Student: The target is an ATP synthase F1 complex delta/epsilon subunit N-terminal domain-containing protein from the Patescibacteria group.

Target sequence: MIETEKEKILQVRINKATEVVWEGEALSVSSRNAKGEFDILGMHSNFICLVRDDPIKIIQLDGTSNTYNFKQSVLFVNNNTVKIYSNIE

Starting minibinder: QEFHEDDPEEKELIGEAIKQQIRQDLRAIERFERELENKDLSAEVRKLARRRLKEAIEILQDLGAIYELLKAGEEEEREEAEEEEEEEERR

Backbone model:
């Protein structure tokens, strides 16, 4: 059991243009942008980036991971909130 | 993993992506509004459509706010300089 696993929890929401694709709690959100690979963990600094044609990986509280593939996503990170706005794959 | 300043080209691409998504969201809102004018919807379908419309409006508001944050950083710096000059003349 990881000592830090309950320390910080992300609130993640993935949106398409008109609907919420997924919303829930997560341990991390990971992907790749123009500057390289990145990981978003709790208490992250404010951050806006663009992800194109790269998977977005979400690790949930129970350790399961889900991967989402969109043509283009805008990720907005504010404190422990991660909002993702995506186009159709 | 820490925040890094975006270069101007990346900021422009982010802005265009946001505007594209706003346009798509507006079109879908119009479609939901037309769907809700259909009096033949069952109560369950109508409730779902209202929920979808509300969610789409909230998403639109989020996108607008994020776009304003993206733009405000540059404009605030210029406006703050002008306001400081004006405030110094009064005080």
């Amino acid at each position: 059991m990881i000592e830090t696993e309950k320390e910080k929890i992300l609130q993640v929401r993935i949106n398409k243009a008109t609907e919420v694709v997924w919303e829930g709690e997560a341990l991390s959100v990971s992907s790749r942008n123009a500057k390289g690979e990145f990981d978003i963990l709790g208490m992250h600094s404010n951050f806006i980036c663009l992800v194109r044609d790269d998977p977005i990986k979400i690790i949930q509280l129970d350790g399961t991971s889900n991967t989402y593939n969109f043509k283009q996503s805008v990720l907005f990170v504010n404190n422990n909130t991660v909002k993702i706005y995506s186009n159709i794959e | 993993q820490e925040f890094h300043e975006d270069d101007p080209e990346e900021k422009e691409l982010i802005g265009e992506a946001i505007k594209q998504q706003i346009r798509q969201d507006l079109r879908a809102i119009e479609r939901f509004e037309r769907e809700l004018e259909n009096k033949d919807l069952s109560a369950e379908v109508r409730k779902l459509a209202r929920r979808r419309l509300k969610e789409a409006i909230e998403i639109l508001q989020d996108l607008g706010a994020i776009y304003e944050l993206l733009k405000a950083g540059e404009e605030e710096e210029r406006e703050e300089a002008e306001e400081e000059e004006e405030e110094e003349e009064r005080r």

Tutor: Every structure here, and every gain, loss or lack of change in binding, is computed rather than measured.

Student: What does F3N do to the starting design?

Tutor: Predicted binding stays about the same. The binder's loop residue F3 rests against target N46, while asparagine finds no lasting partner, so that contact seems dispensable here. We keep the starting design.

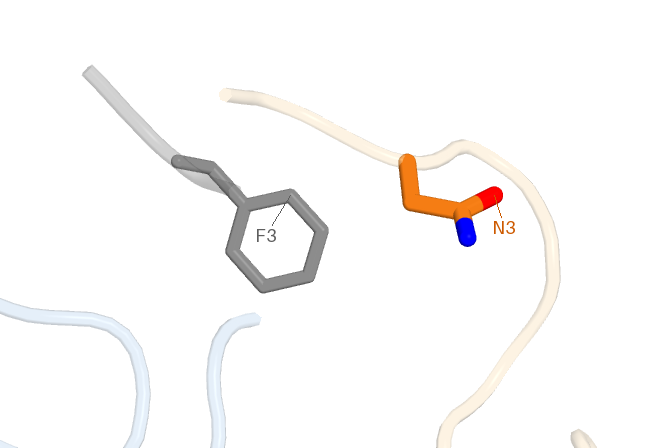
F3N, with no target residue near enough to draw; close-ups show old side chains in gray, new ones in orange and target residues in blue. These views use one predicted model apiece and draw its polar contacts as dashes; some don't hold up in repeat predictions, and the text doesn't count them.

Student: And D62E, in the binder's second helix?

Tutor: It is expected to enhance affinity. Aspartate forms a salt bridge with target K83 and a hydrogen bond with Y85. Glutamate keeps both and also bridges to target R13, probably because its extra methylene lets the carboxylate reach both positive side chains. This becomes the working design.

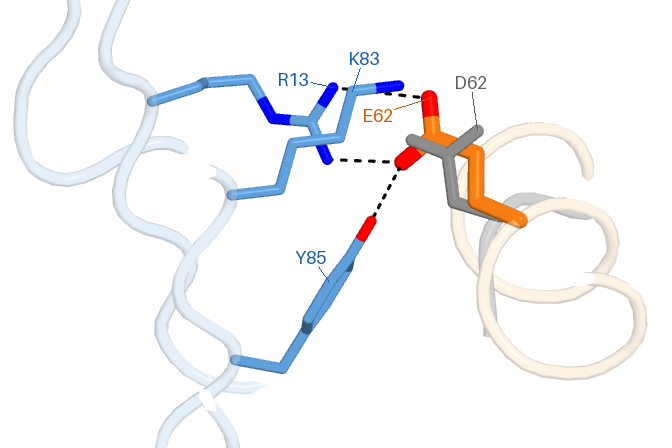
D62E with target R13, K83 and Y85.

Student: What about K11W in the first helix?

Tutor: The modelled interaction is essentially unchanged. Neither lysine nor tryptophan engages the target consistently, so the large ring has nothing to work with. K11 stays.

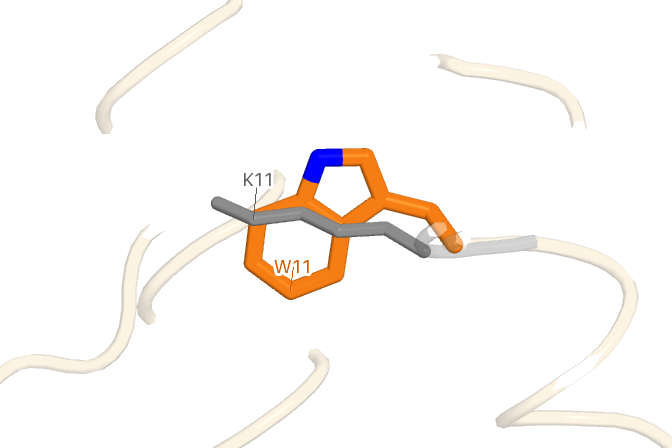
K11W, with no target residue within drawing range.

Student: How does F3L+E62R fare?

Tutor: It is predicted to impair binding severely, and the mutant has no reliable placement on the target. In the working design, F3 lies against target F47. Arginine at 62 would put a positive charge beside target R13 and K83, making repulsion a likely cause, though F3L may contribute.

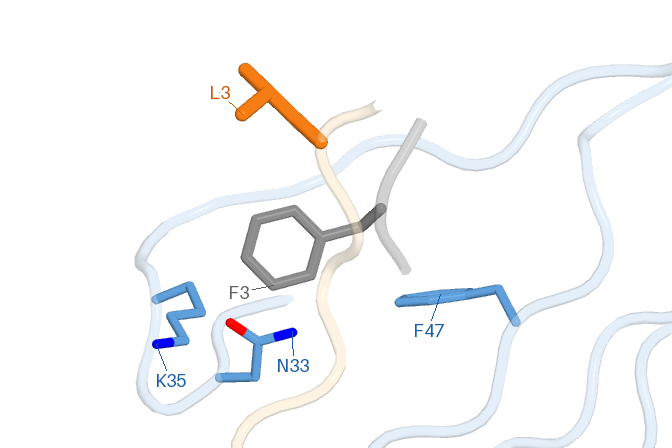
F3L overlaid on the earlier pose, with target N33, K35 and F47.

Student: And H4S+E62H?

Tutor: The modelled interaction gets weaker. The binder's H4 only grazes target N46 and F47, and serine loses that touch. Histidine at 62 still hydrogen-bonds to target Y85, but the salt bridges disappear. A mostly neutral ring is plausibly a poor replacement for the carboxylate, although both substitutions could matter.

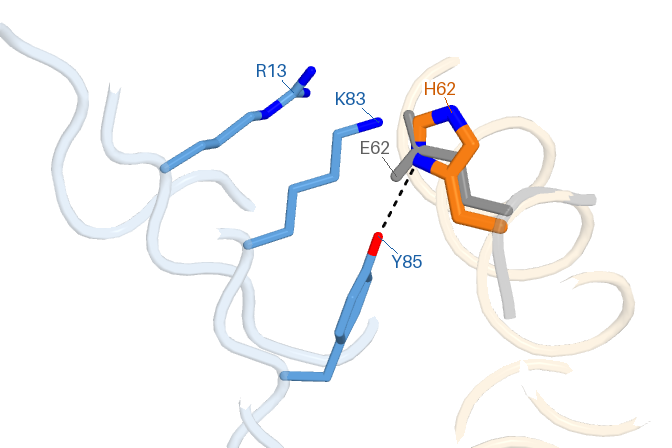
E62H with target R13, K83 and Y85.

Student: What happens with D25T+I59V?

Tutor: Affinity is expected to hold steady. Threonine at 25, in the first helix, meets target T18 just as aspartate does. In the second helix, I59 contacts target N15, T18 and Y85, while the shorter valine keeps only Y85. Isoleucine's full reach appears unnecessary, but the working design stays as it is.

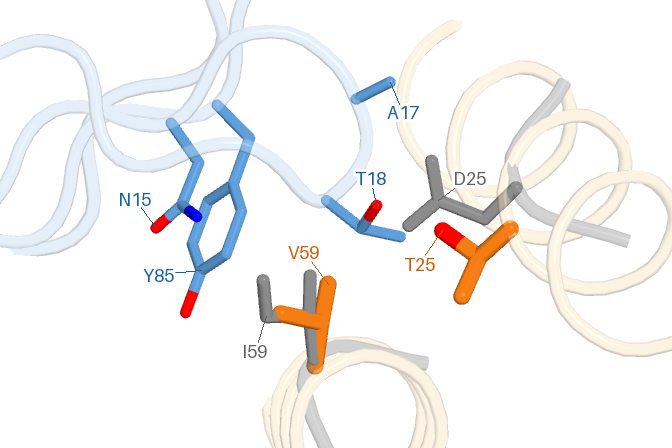
I59V and D25T with target N15, A17, T18 and Y85.

Student: What about L13F+Q21R?

Tutor: This pair is expected to reduce affinity sharply, leaving no trustworthy model of the complex. Both sit in the binder's first helix, where L13 brushes target L50, and Q21 lies against target Y85 and S86 and hydrogen-bonds to N87. A long, charged arginine may fit poorly there, but its effect can't be separated from the phenylalanine's.

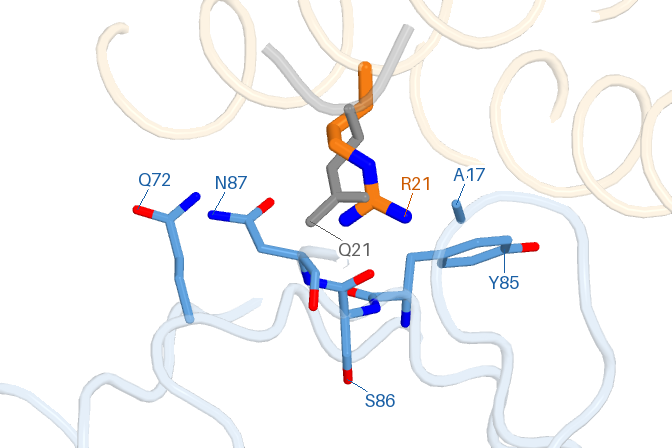
Q21R overlaid on the earlier pose, with target A17, Q72, Y85, S86 and N87.

Student: And E5T+E62M?

Tutor: The modelled interaction gets much weaker, and the binding arrangement becomes uncertain. The binder's loop residue E5 makes only glancing contact with target K35. Methionine at 62 has the length of glutamate but cannot form its salt bridges, which seems the more serious loss.

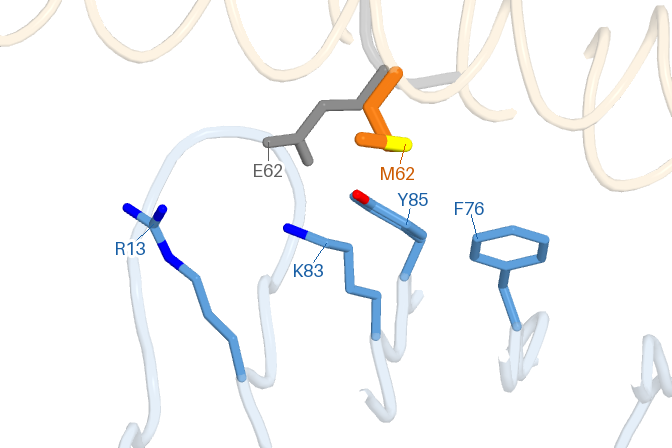
E62M with target R13, F76, K83 and Y85.

Student: What does E58R do?

Tutor: It is predicted to leave binding about where it is. E58, in the second helix, has no regular partner on the target. Arginine brings a positive charge near target R13, with no evident net penalty. We keep E58.

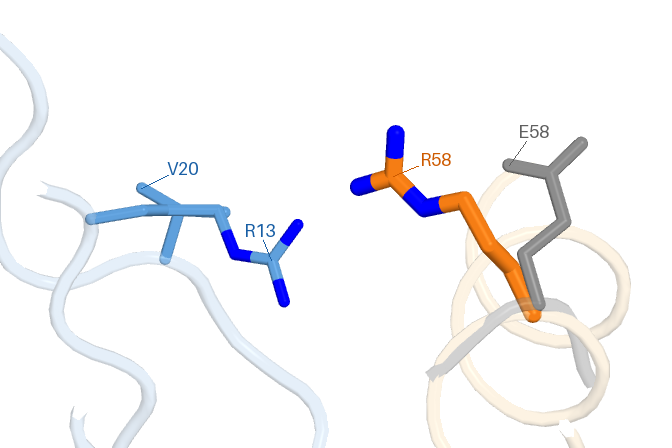
E58R with target R13 and V20.

Student: How about H4N+I66E?

Tutor: Binding is predicted to be badly impaired, with no convincing docked structure. The binder's H4 is peripheral, but I66, in the second helix, nestles against target I48, F76 and Y85. Burying a carboxylate in that hydrophobic patch would cost its hydration, so I66E is the likelier cause.

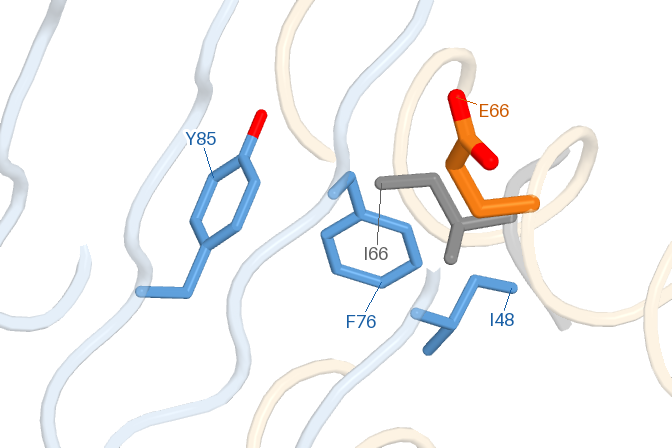
I66E with target I48, F76 and Y85.

Student: And L63M?

Tutor: No real change in affinity is expected. Leucine and methionine both lean on target Y85 from the second helix, suggesting that either flexible nonpolar side chain can cover the ring. L63 stays.

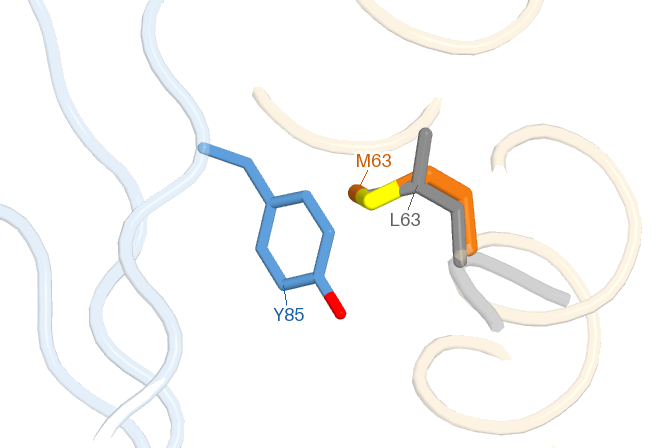
L63M with target Y85.

Student: What about E2M+I66Y?

Tutor: The modelled interaction weakens greatly. Methionine at 2, in the binder's loop, gains only faint contact with target N46 and N78. Tyrosine at 66 keeps target F76 but loses I48 and Y85. The binder's L69 also leaves F76, and its I18 shifts from target V74 to F76. This suggests the ring is too bulky and disturbs the surrounding fit.

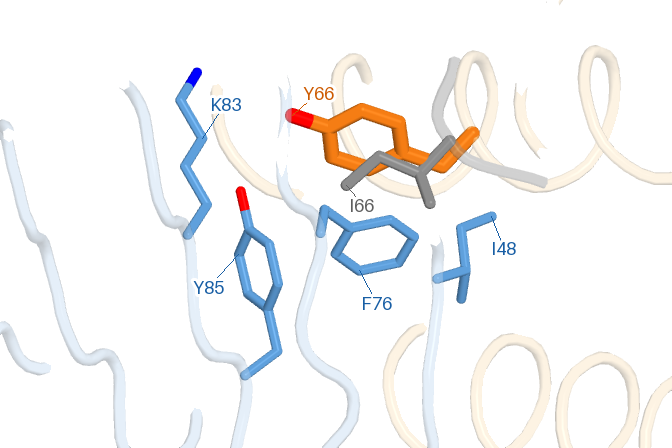
I66Y with target I48, F76, K83 and Y85.

Student: How does D7P+L13F do?

Tutor: It is expected to reduce affinity. Proline in the binder's loop gains contact with target K35, and phenylalanine at 13 trades a light touch on target L50 for contact with target R52. These contacts don't explain the decline. Both mutants carrying L13F fare poorly, though neither isolates it.

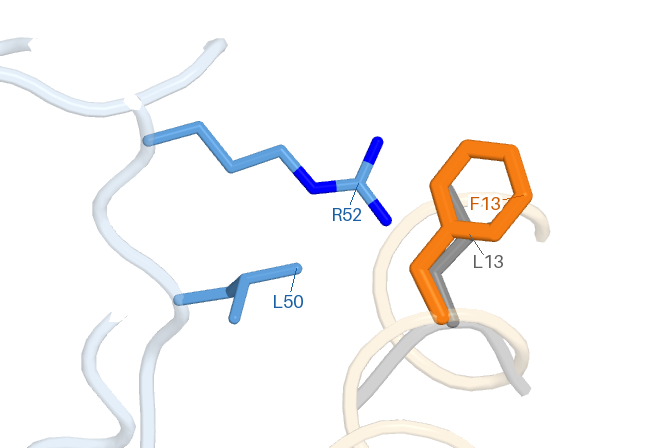
L13F with target L50 and R52.

Student: And E10V+L13R?

Tutor: The prediction is a large loss of binding, with no dependable pose. In the binder's first helix, E10 skims target A34 and L50, and L13 also skims L50. Such slight contacts hardly account for it. Valine might destabilize the helix, or arginine might be unwelcome beside the nonpolar L50.

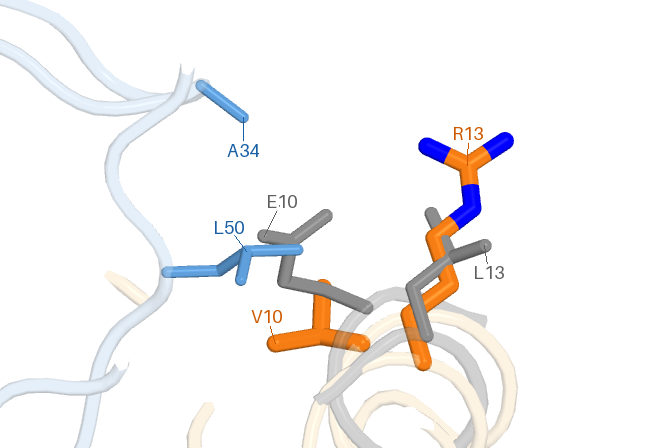
E10V and L13R overlaid on the earlier pose, with target A34 and L50.

Student: What happens with E62M+L63F?

Tutor: Affinity is expected to fall steeply, and the binder's position is again unresolved. Methionine removes the carboxylate that pairs with target R13 and K83, while phenylalanine adds bulk where leucine meets target Y85. The other E62M mutant also does badly, so this says little about L63F itself.

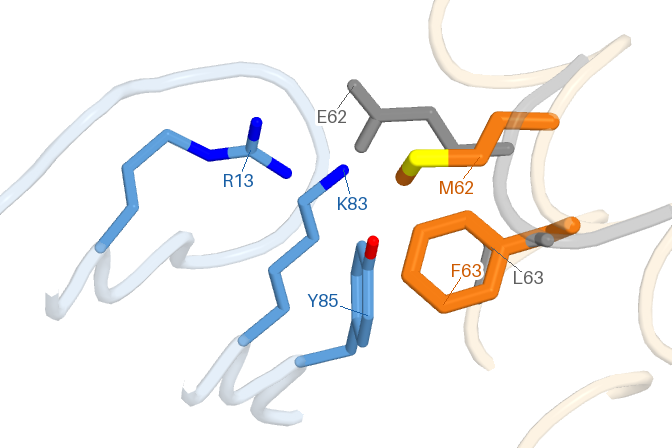
E62M and L63F overlaid on the earlier pose, with target R13, K83 and Y85.

Student: What about E58R+E80R?

Tutor: The pair is predicted to improve binding. R58 again sits near target R13, and position 80, farther along the second helix, stays clear of the target with either residue. Elsewhere, the binder's F32 and R52 gain contact with target T18, while its D25 loses that contact and its Q21 loses the hydrogen bond to target N87.

E58R alone is neutral, so E80R or the combination seems responsible. The contacts give no clear reason, though making a very acidic binder less negative might help. Both substitutions enter the working design.

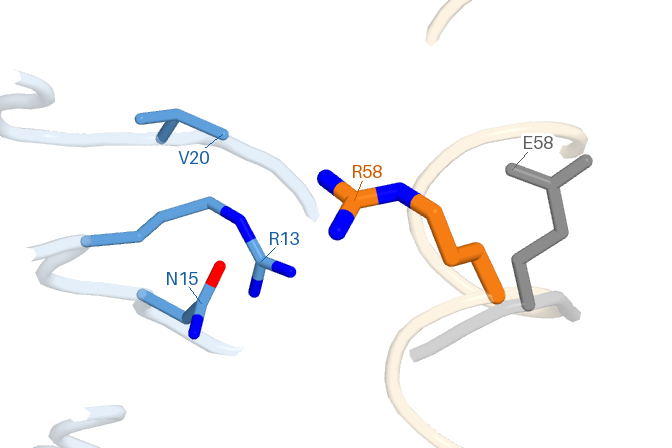
E58R with target R13, N15 and V20.

Student: And E62V by itself?

Tutor: It is predicted to impair binding drastically, leaving no credible complex. Valine is short and nonpolar, and can supply neither the salt bridges to target R13 and K83 nor the hydrogen bond to Y85. With nothing else changed, this is the clearest sign that glutamate matters here. E62 stays.

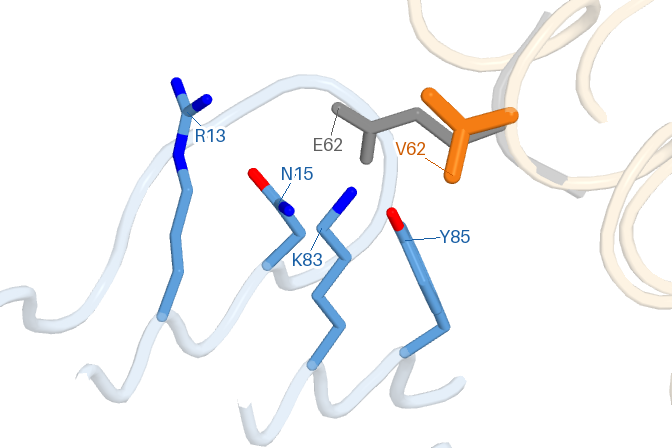
E62V with target R13, N15, K83 and Y85.

Student: What does Q21F+I59A do?

Tutor: The modelled interaction gets stronger. Q21 hydrogen-bonds to the backbone of target Y85, whereas phenylalanine gives that up and spreads across target Q72, V74, Y85, S86 and N87. Alanine at 59 largely withdraws from target N15 and Y85. The binder's A28 now meets target A17, and its E55 hydrogen-bonds to the backbone of target V20.

The ring's broad coverage plausibly helps, and the smaller alanine may let the helices settle differently, but neither is tested alone. Both are carried forward.

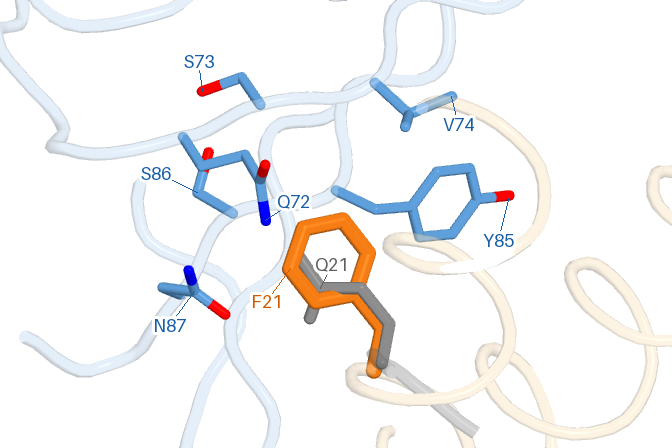
Q21F with target Q72, S73, V74, Y85, S86 and N87.

Student: Which design is best overall?

Tutor: That last mutant, carrying Q21F+E58R+I59A+D62E+E80R. It is predicted to bind far better than the starting design, with a confidently modelled interface.

Final sequence: QEFHEDDPEEKELIGEAIKQFIRQDLRAIERFERELENKDLSAEVRKLARRRLKEAIRALQELGAIYELLKAGEEEERERAEEEEEEEERR

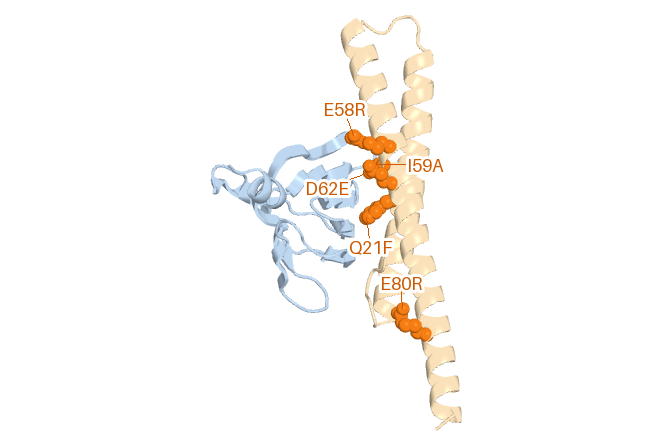
The final complex, with the target in pale blue, the binder in pale orange and side chains that differ from the start as orange spheres.

Student: So what does this target want from a binder?

Tutor: The predictions favor an acidic side chain at binder position 62, preferably glutamate, to link target R13, K83 and Y85. Beside it, they favor nonpolar cover for the target's strands: isoleucine at 66 against F76 and Y85, leucine or methionine at 63 on Y85, and L69 on F76.

From the binder's first helix, I14 covers target I48 and C49, and I18 covers V74, though neither is varied. Phenylalanine at 21, paired with alanine at 59, is favored for the surface from target Q72 and V74 to N87. The binder's F32, R52 and E55 line target T18, E19 and V20, and arginines at 58 and 80 are favored together.

The predictions argue against losing the negative charge at 62. More tentatively, since the evidence comes from paired substitutions, they disfavor a carboxylate or bulky ring at 66, phenylalanine or arginine at 13, and arginine at 21.